# Side-chain swaps in a minibinder against a response regulator receiver domain

The target is a response regulator receiver domain.

Target sequence: MNNSLRVLVADGDPQVCSALKLFLEQQPDTLVSVAGRAEEAANLAAGSTPDIILLDWQLACKSSCGGFIHELRRLCPGAAVIAMSARPEARQAALNGGADRFFSKNENPCILLSSLGKLAGRKAADCPSR

Starting binder sequence: MSKKAKKKIEKILRDFERKLREIIRFFERMIRKILRKAKKRGKKSKKEREKVEKKLEKLLEAAAAWLGNLLDRFEEALKEAEEEAEEEEEEE

In silico complex, binder last:
């Protein structure tokens, strides 16, 4: 139990949440929670203390014009925050807003899985690059 | 169409084709992985078969979401490139 990686997926699109939960649960000892709303994500961050928060950038912007990541860090200071967007131009705004990393939702999901493995000190995700 | 506009459209097409191929390969391998695990478990129970079917359904929904994001970005990029080419022609 102490070696489990806890991941919170905060995205308003339930299909994205389901997809990421499925992809991440293929990884060993990975526990995934999902939140469709910023309020729910904040409650889960405070209550379950995730190691990694995958945060849809549009969800973060709706909640608090760039302050939501600061709130998450106050609630869960140990978590790494990866901002996600279908718009690659959001990268700089998300990093300026406090995200540790950025992932584009129109790219191969294997890129995200590899990033999570590195953050957890694990072997690269089982990516179908071949 | 200008040489500049043609190059930009060609890059957009190449980027789309590459990303499309990569995403399709990812989902194809995920499907094969799920089916391979199911085959190793054999013909166990109706409950096990329903679990595999549910995973495949969710995977197909995920593929639609990812491909939809790619298609939206591709359409937007083409629209922007066409508008830029039209503006260049009007300025001449």
């Amino acid at each position: 139990m102490n070696n489990s990686l806890r991941v919170l997926v905060a995205d308003g699109d339930p299909q994205v949440c389901s997809a990421l939960k499925l992809f991440l649960e293929q990884q060993p000892d990975t526990l995934v929670s999902v939140a469709g709303r910023a309020e729910e994500a904040a409650n889960l961050a405070a209550g379950s203390t995730p190691d990694i928060i995958l945060l849809d950038w549009q969800l973060a912007c709706k909640s608090s014009c760039g302050g939501f990541i600061h709130e998450l860090r106050r609630l869960c200071p140990g978590a790494a925050v990866i901002a996600m967007s279908a718009r690659p131009e959001a990268r700089q705004a998300a990093l300026n807003g406090g995200a540790d990393r950025f992932f584009s939702k129109n790219e191969n999901p294997c890129i995200l899985l590899s990033s999570l493995g590195k953050l957890a000190g694990r072997k690269a995700a089982d990516c179908p690059s071949r | 169409m200008s040489k500049k506009a043609k190059k930009k459209i060609e890059k957009i097409l190449r980027d789309f084709e590459r990303k499309l191929r990569e995403i399709i390969r990812f989902f194809e391998r995920m499907i094969r992985k799920i089916l391979r695990k199911a085959k190793k478990r054999g013909k166990k129970s109706k409950k096990e078969r329903e679990k595999v079917e549910k995973k495949l359904e969710k995977l197909l929904e995920a593929a639609a979401a990812w491909l939809g994001n790619l298609l939206d970005r591709f359409e937007e990029a083409l629209k922007e490139a066409e508008e830029e080419a039209e503006e260049e022609e009007e300025e001449e």

All structures and outcomes described here are computed predictions, plausible but not confirmed by measurement.

## E22I

The swap E22I, in binder helix 1, makes predicted binding much weaker. The glutamate rests against target loop residue N108, whereas the variant has no reliable placement on the target. A branched hydrocarbon may suit this polar neighbour poorly. The starting design remains the running best.

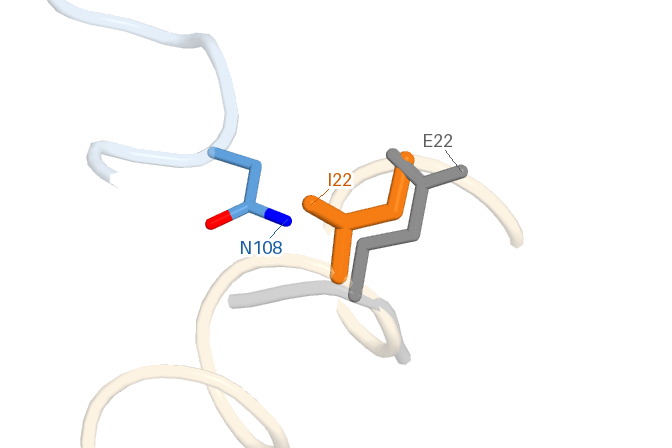
Binder E22I beside target N108, overlaid on the earlier pose, with the old side chain gray, the new one orange and the target residue blue. These views use one predicted model apiece and draw its polar contacts as dashes; only those that persist from model to model count as bonds in the text.

## E76D

With E76D in helix 2, predicted binding is essentially unchanged, and the swap is not kept. The shorter aspartate gives up a salt bridge with target R87 and hardly reaches that residue, which suggests that the bridge contributes little.

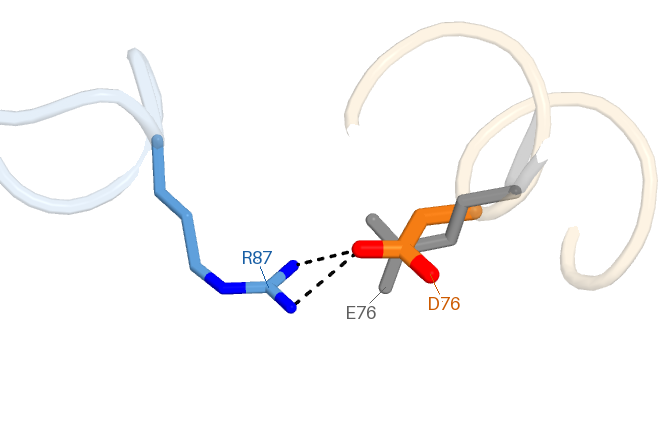
Binder E76D with target R87.

## F26I

Modelled binding is far weaker after F26I in helix 1. The phenylalanine lies against target F23, P109, C110 and L113, but with isoleucine no convincing complex forms. This hydrophobic patch probably needs the reach and flat face of the ring, and phenylalanine stays.

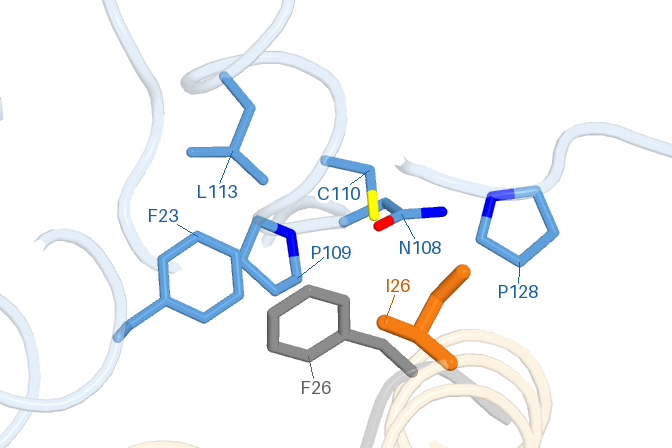
Binder F26I among target F23, N108, P109, C110, L113 and P128.

## E22N/F26W/R29M/N69D

Combining E22N/F26W/R29M/N69D gives much weaker predicted binding, and the variant is discarded. In the running best, binder E22 meets target N108, binder F26 covers the hydrophobic patch, binder R29 meets target P128, and binder N69 in helix 2 touches target A86 and N106. The variant cannot be placed with confidence. Tryptophan may crowd the patch, but no single swap can be blamed.

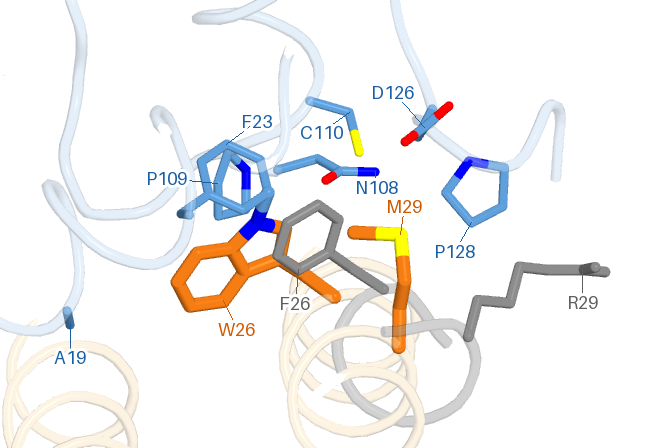
Binder F26W/R29M with target A19, F23, N108, P109, C110, D126 and P128.

## R29W

R29W in helix 1 makes predicted binding much stronger and becomes the running best. Where arginine leans only on target P128, tryptophan spreads across D126, C127 and P128, and its broad ring plausibly gives this loop a better surface to settle against.

Nearby, binder R25 gains a hydrogen bond to the backbone of target R130, while binder M30 and K33 pick up target L22 and Q26, respectively. Binder N69 loses target A86, and binder E76 loses its salt bridge.

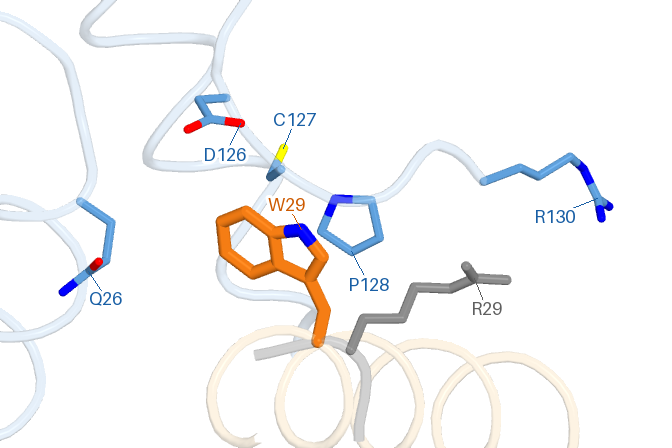
Binder R29W with target Q26, D126, C127, P128 and R130.

## E22Y/F26L/K58L/W66F

The variant E22Y/F26L/K58L/W66F is predicted to bind more weakly and is dropped. The binder adopts a different pose: its residue 22 moves from target N108 to V16 and K105, and its L26 keeps target F23 and P109 but trades C110, L113 and P128 for A19 and L20.

In helix 2, L58 loses a marginal contact with target S18. Binder W66 nestles among target L20, F23, F103, K105 and P109 and hydrogen-bonds to the K105 and E107 backbone, whereas F66 reaches only target A19. That loss is a likely cause, though the swaps are not separated.

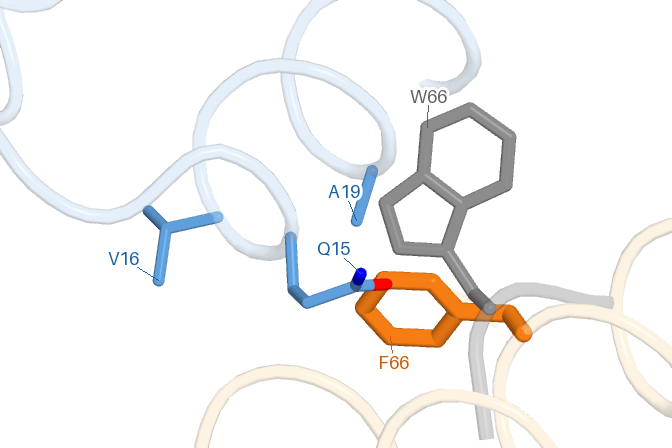
Binder W66F near target Q15, V16 and A19, with the old binder overlaid on the new pose.

## K37L

K37L in helix 1 leaves computed binding about level, so lysine stays. Leucine cannot make the lysine's hydrogen bond to target Q26 and only grazes it, so that bond appears dispensable.

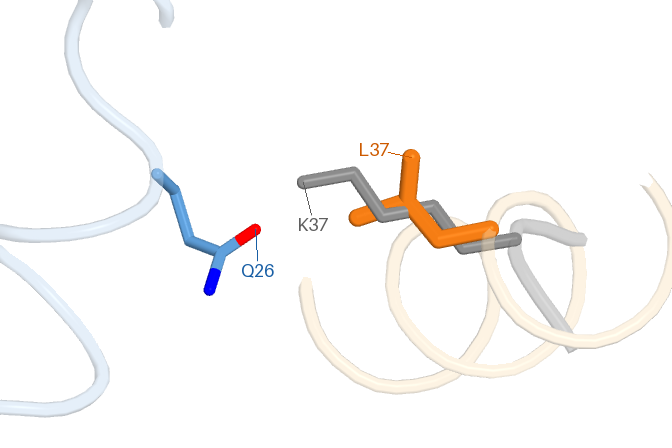
Binder K37L beside target Q26.

## W66I

Predicted binding becomes far weaker with W66I, which is rejected. The variant has no dependable bound arrangement. Isoleucine is probably too small for the site lined by target L20, F23, F103, K105 and P109, and it has no ring NH to offer the target backbone at K105 and E107.

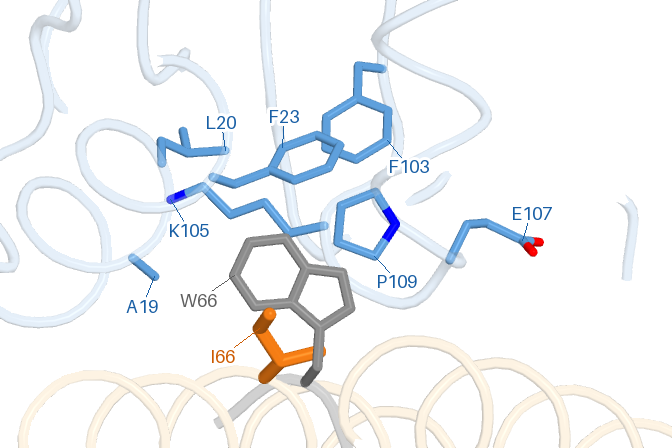
Binder W66I among target A19, L20, F23, F103, K105, E107 and P109.

## E22K/F27L/K37I/L59E

Together, E22K/F27L/K37I/L59E make modelled binding much weaker, and none is kept. The original residues contact target N108, F23, Q26 and L22, respectively, while the variant's placement is too uncertain to read. Reversing the charge at binder position 22, removing a ring and setting a carboxylate against a target leucine could each contribute.

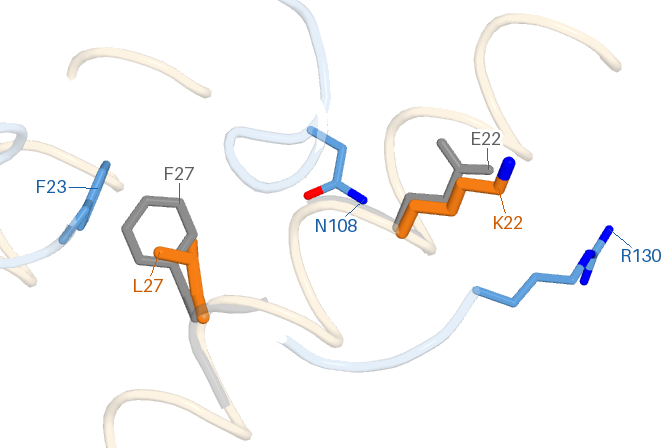
Binder E22K/F27L overlaid on the earlier pose, with target F23, N108 and R130.

## R73Y

R73Y in helix 2 yields stronger predicted binding and is carried forward. Both side chains lie against target P88 and N106, but arginine also puts a positive charge close to target R87. Tyrosine probably helps by removing that repulsion while preserving the packing. Binder R25 also gains packing against target P128, and binder N69 against target K105.

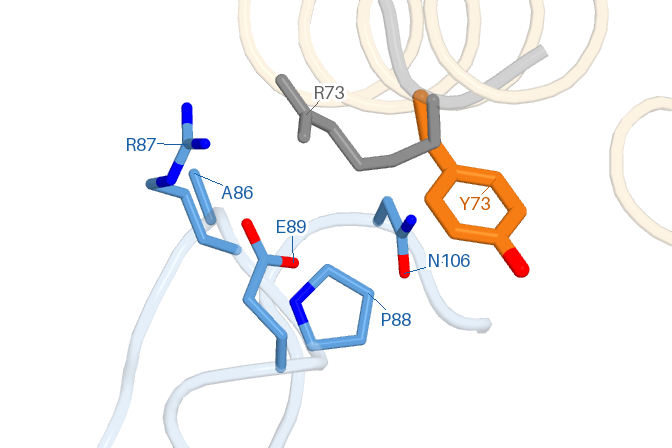
Binder R73Y with target A86, R87, P88, E89 and N106.

## K37R

There is no appreciable change in predicted binding with K37R, and the running best stands. Arginine hydrogen-bonds to target Q26 as lysine does. As leucine is also tolerated, this position seems to have little influence.

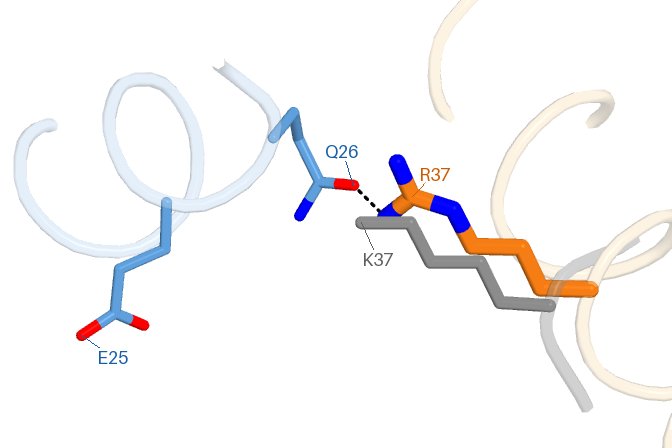
Binder K37R beside target E25 and Q26.

## L59I/E61M/A62L/L70M

The helix 2 swaps L59I/E61M/A62L/L70M give weaker computed binding and are set aside. Binder I59 still meets target L22, binder M61 draws closer to target Q15, and position 70 remains at the fringe of target N106. Binder L62 keeps the alanine's contact with target A19 but loses F23.

Elsewhere, binder W66 gains target N106, but binder K19, F26 and F27 lose packing with target E107, L113 and F23, respectively. The bulkier residue 62 may wedge the surfaces apart, although no variant tests it alone.

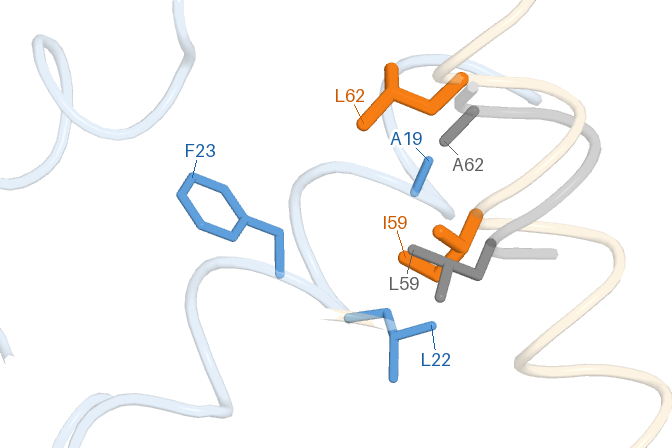
Binder A62L/L59I with target A19, L22 and F23.

## K33R

Predicted binding holds steady with K33R in helix 1, and lysine is retained. Arginine reproduces the packing and backbone hydrogen bond at target Q26 and the salt bridge with target D126, so either long, positive side chain appears to serve.

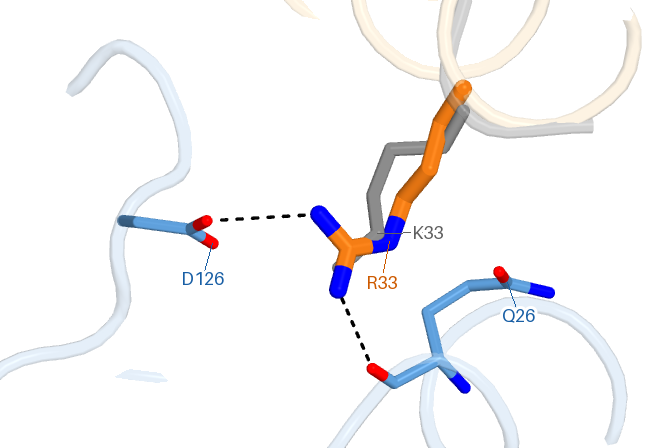
Binder K33R with target Q26 and D126.

## R25A/I31R/K55L/N69F

With R25A/I31R/K55L/N69F, predicted binding is stronger, and all these swaps enter the running best. Binder N69 touches target K105 and N106 and hydrogen-bonds to the K105 backbone; F69 instead spans target V16, A86 and K105. Binder A25 keeps target P128 but releases R130, binder L55 only brushes target L22 and Q26, and binder position 31 has no lasting contact before or after.

Binder W66 shifts its packing from target K105 to A19, binder M30 loses target L22, and binder K33 loses its salt bridge. The nonpolar surface covered by F69 may outweigh these losses, but the gain belongs to the combination.

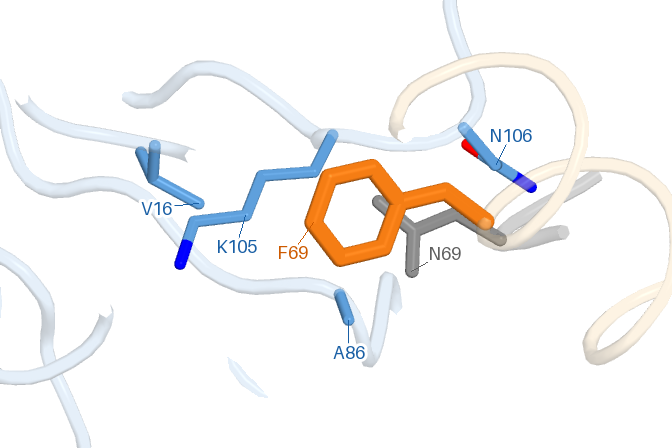
Binder N69F with target V16, A86, K105 and N106.

## W66I

Applied to this running best, W66I again makes predicted binding far weaker and is not adopted. Isoleucine retains only target F23, losing A19, L20, F103, P109 and the backbone hydrogen bonds. Binder W29 also parts from target L113. The intervening gains evidently cannot replace the tryptophan.

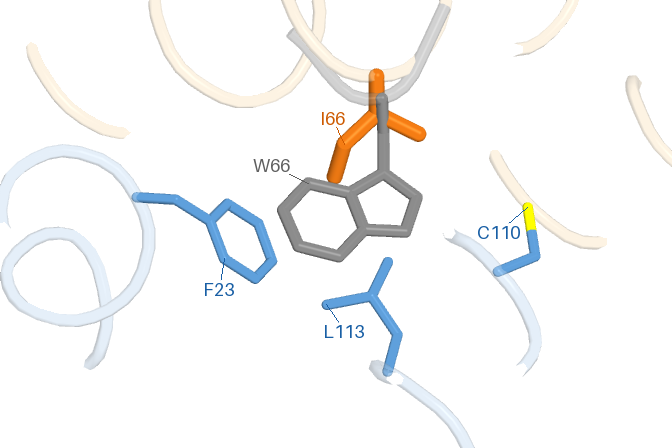
Binder W66I with target F23, C110 and L113, the old binder overlaid on the new pose.

## A64V

A64V in helix 2 makes no real difference to modelled binding, and alanine stays. Neither side chain has a persistent contact with the target, consistent with this result.

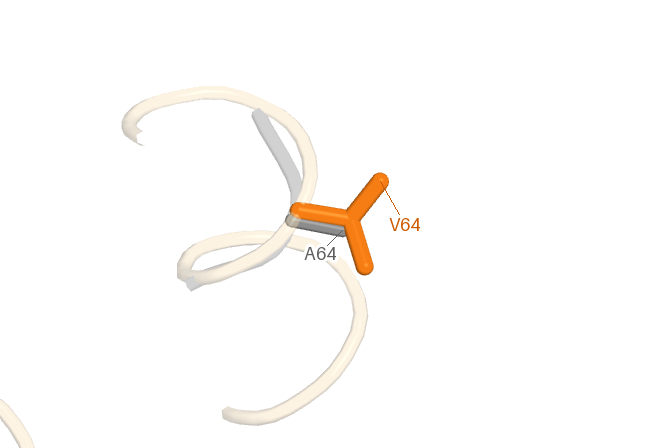
Binder A64V, with no target residue near enough to be drawn.

## The final design

The overall best carries R25A/W29 neighbours on helix 1 and reads in full R25A/R29W/I31R/K55L/N69F/R73Y. Its predicted binding is much stronger than the starting design's, and its interface is modelled with confidence.

Final binder sequence: MSKKAKKKIEKILRDFERKLREIIAFFEWMRRKILRKAKKRGKKSKKEREKVEKLLEKLLEAAAAWLGFLLDYFEEALKEAEEEAEEEEEEE

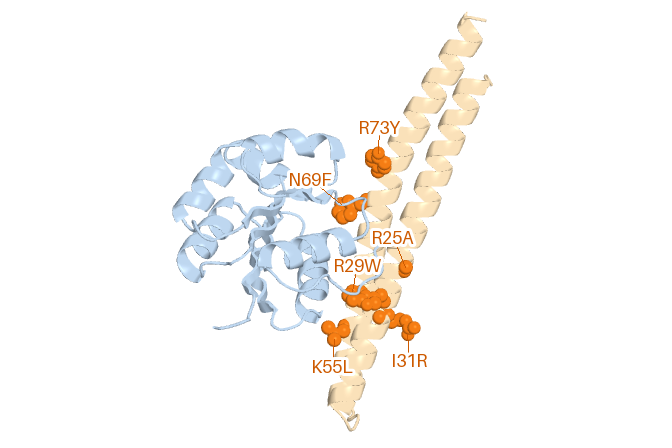
The final complex, with the target pale blue, the binder pale orange and side chains that differ from the start as orange spheres.

## What the predictions favor

The predictions favor aromatic side chains on both binder helices. W66 fills the site around target L20, F23 and F103 while hydrogen-bonding to loop backbone, and binder F26 covers the adjoining patch at target P109, C110 and L113. Binder W29 supports the target's D126–P128 loop, and uncharged binder Y73 suits the surface near target R87. Binder F69 probably helps, though it appears only in combination.

Around these rings, binder position 22 favors glutamate over isoleucine, and more tentatively position 59 favors a hydrophobic residue and position 62 a small one. The single swaps at binder positions 33, 37, 64 and 76 matter little. The predictions argue against smaller aliphatic residues at positions 26 and 66, positive charge beside target R87, and possibly extra bulk where helix 2 already lies close to the target.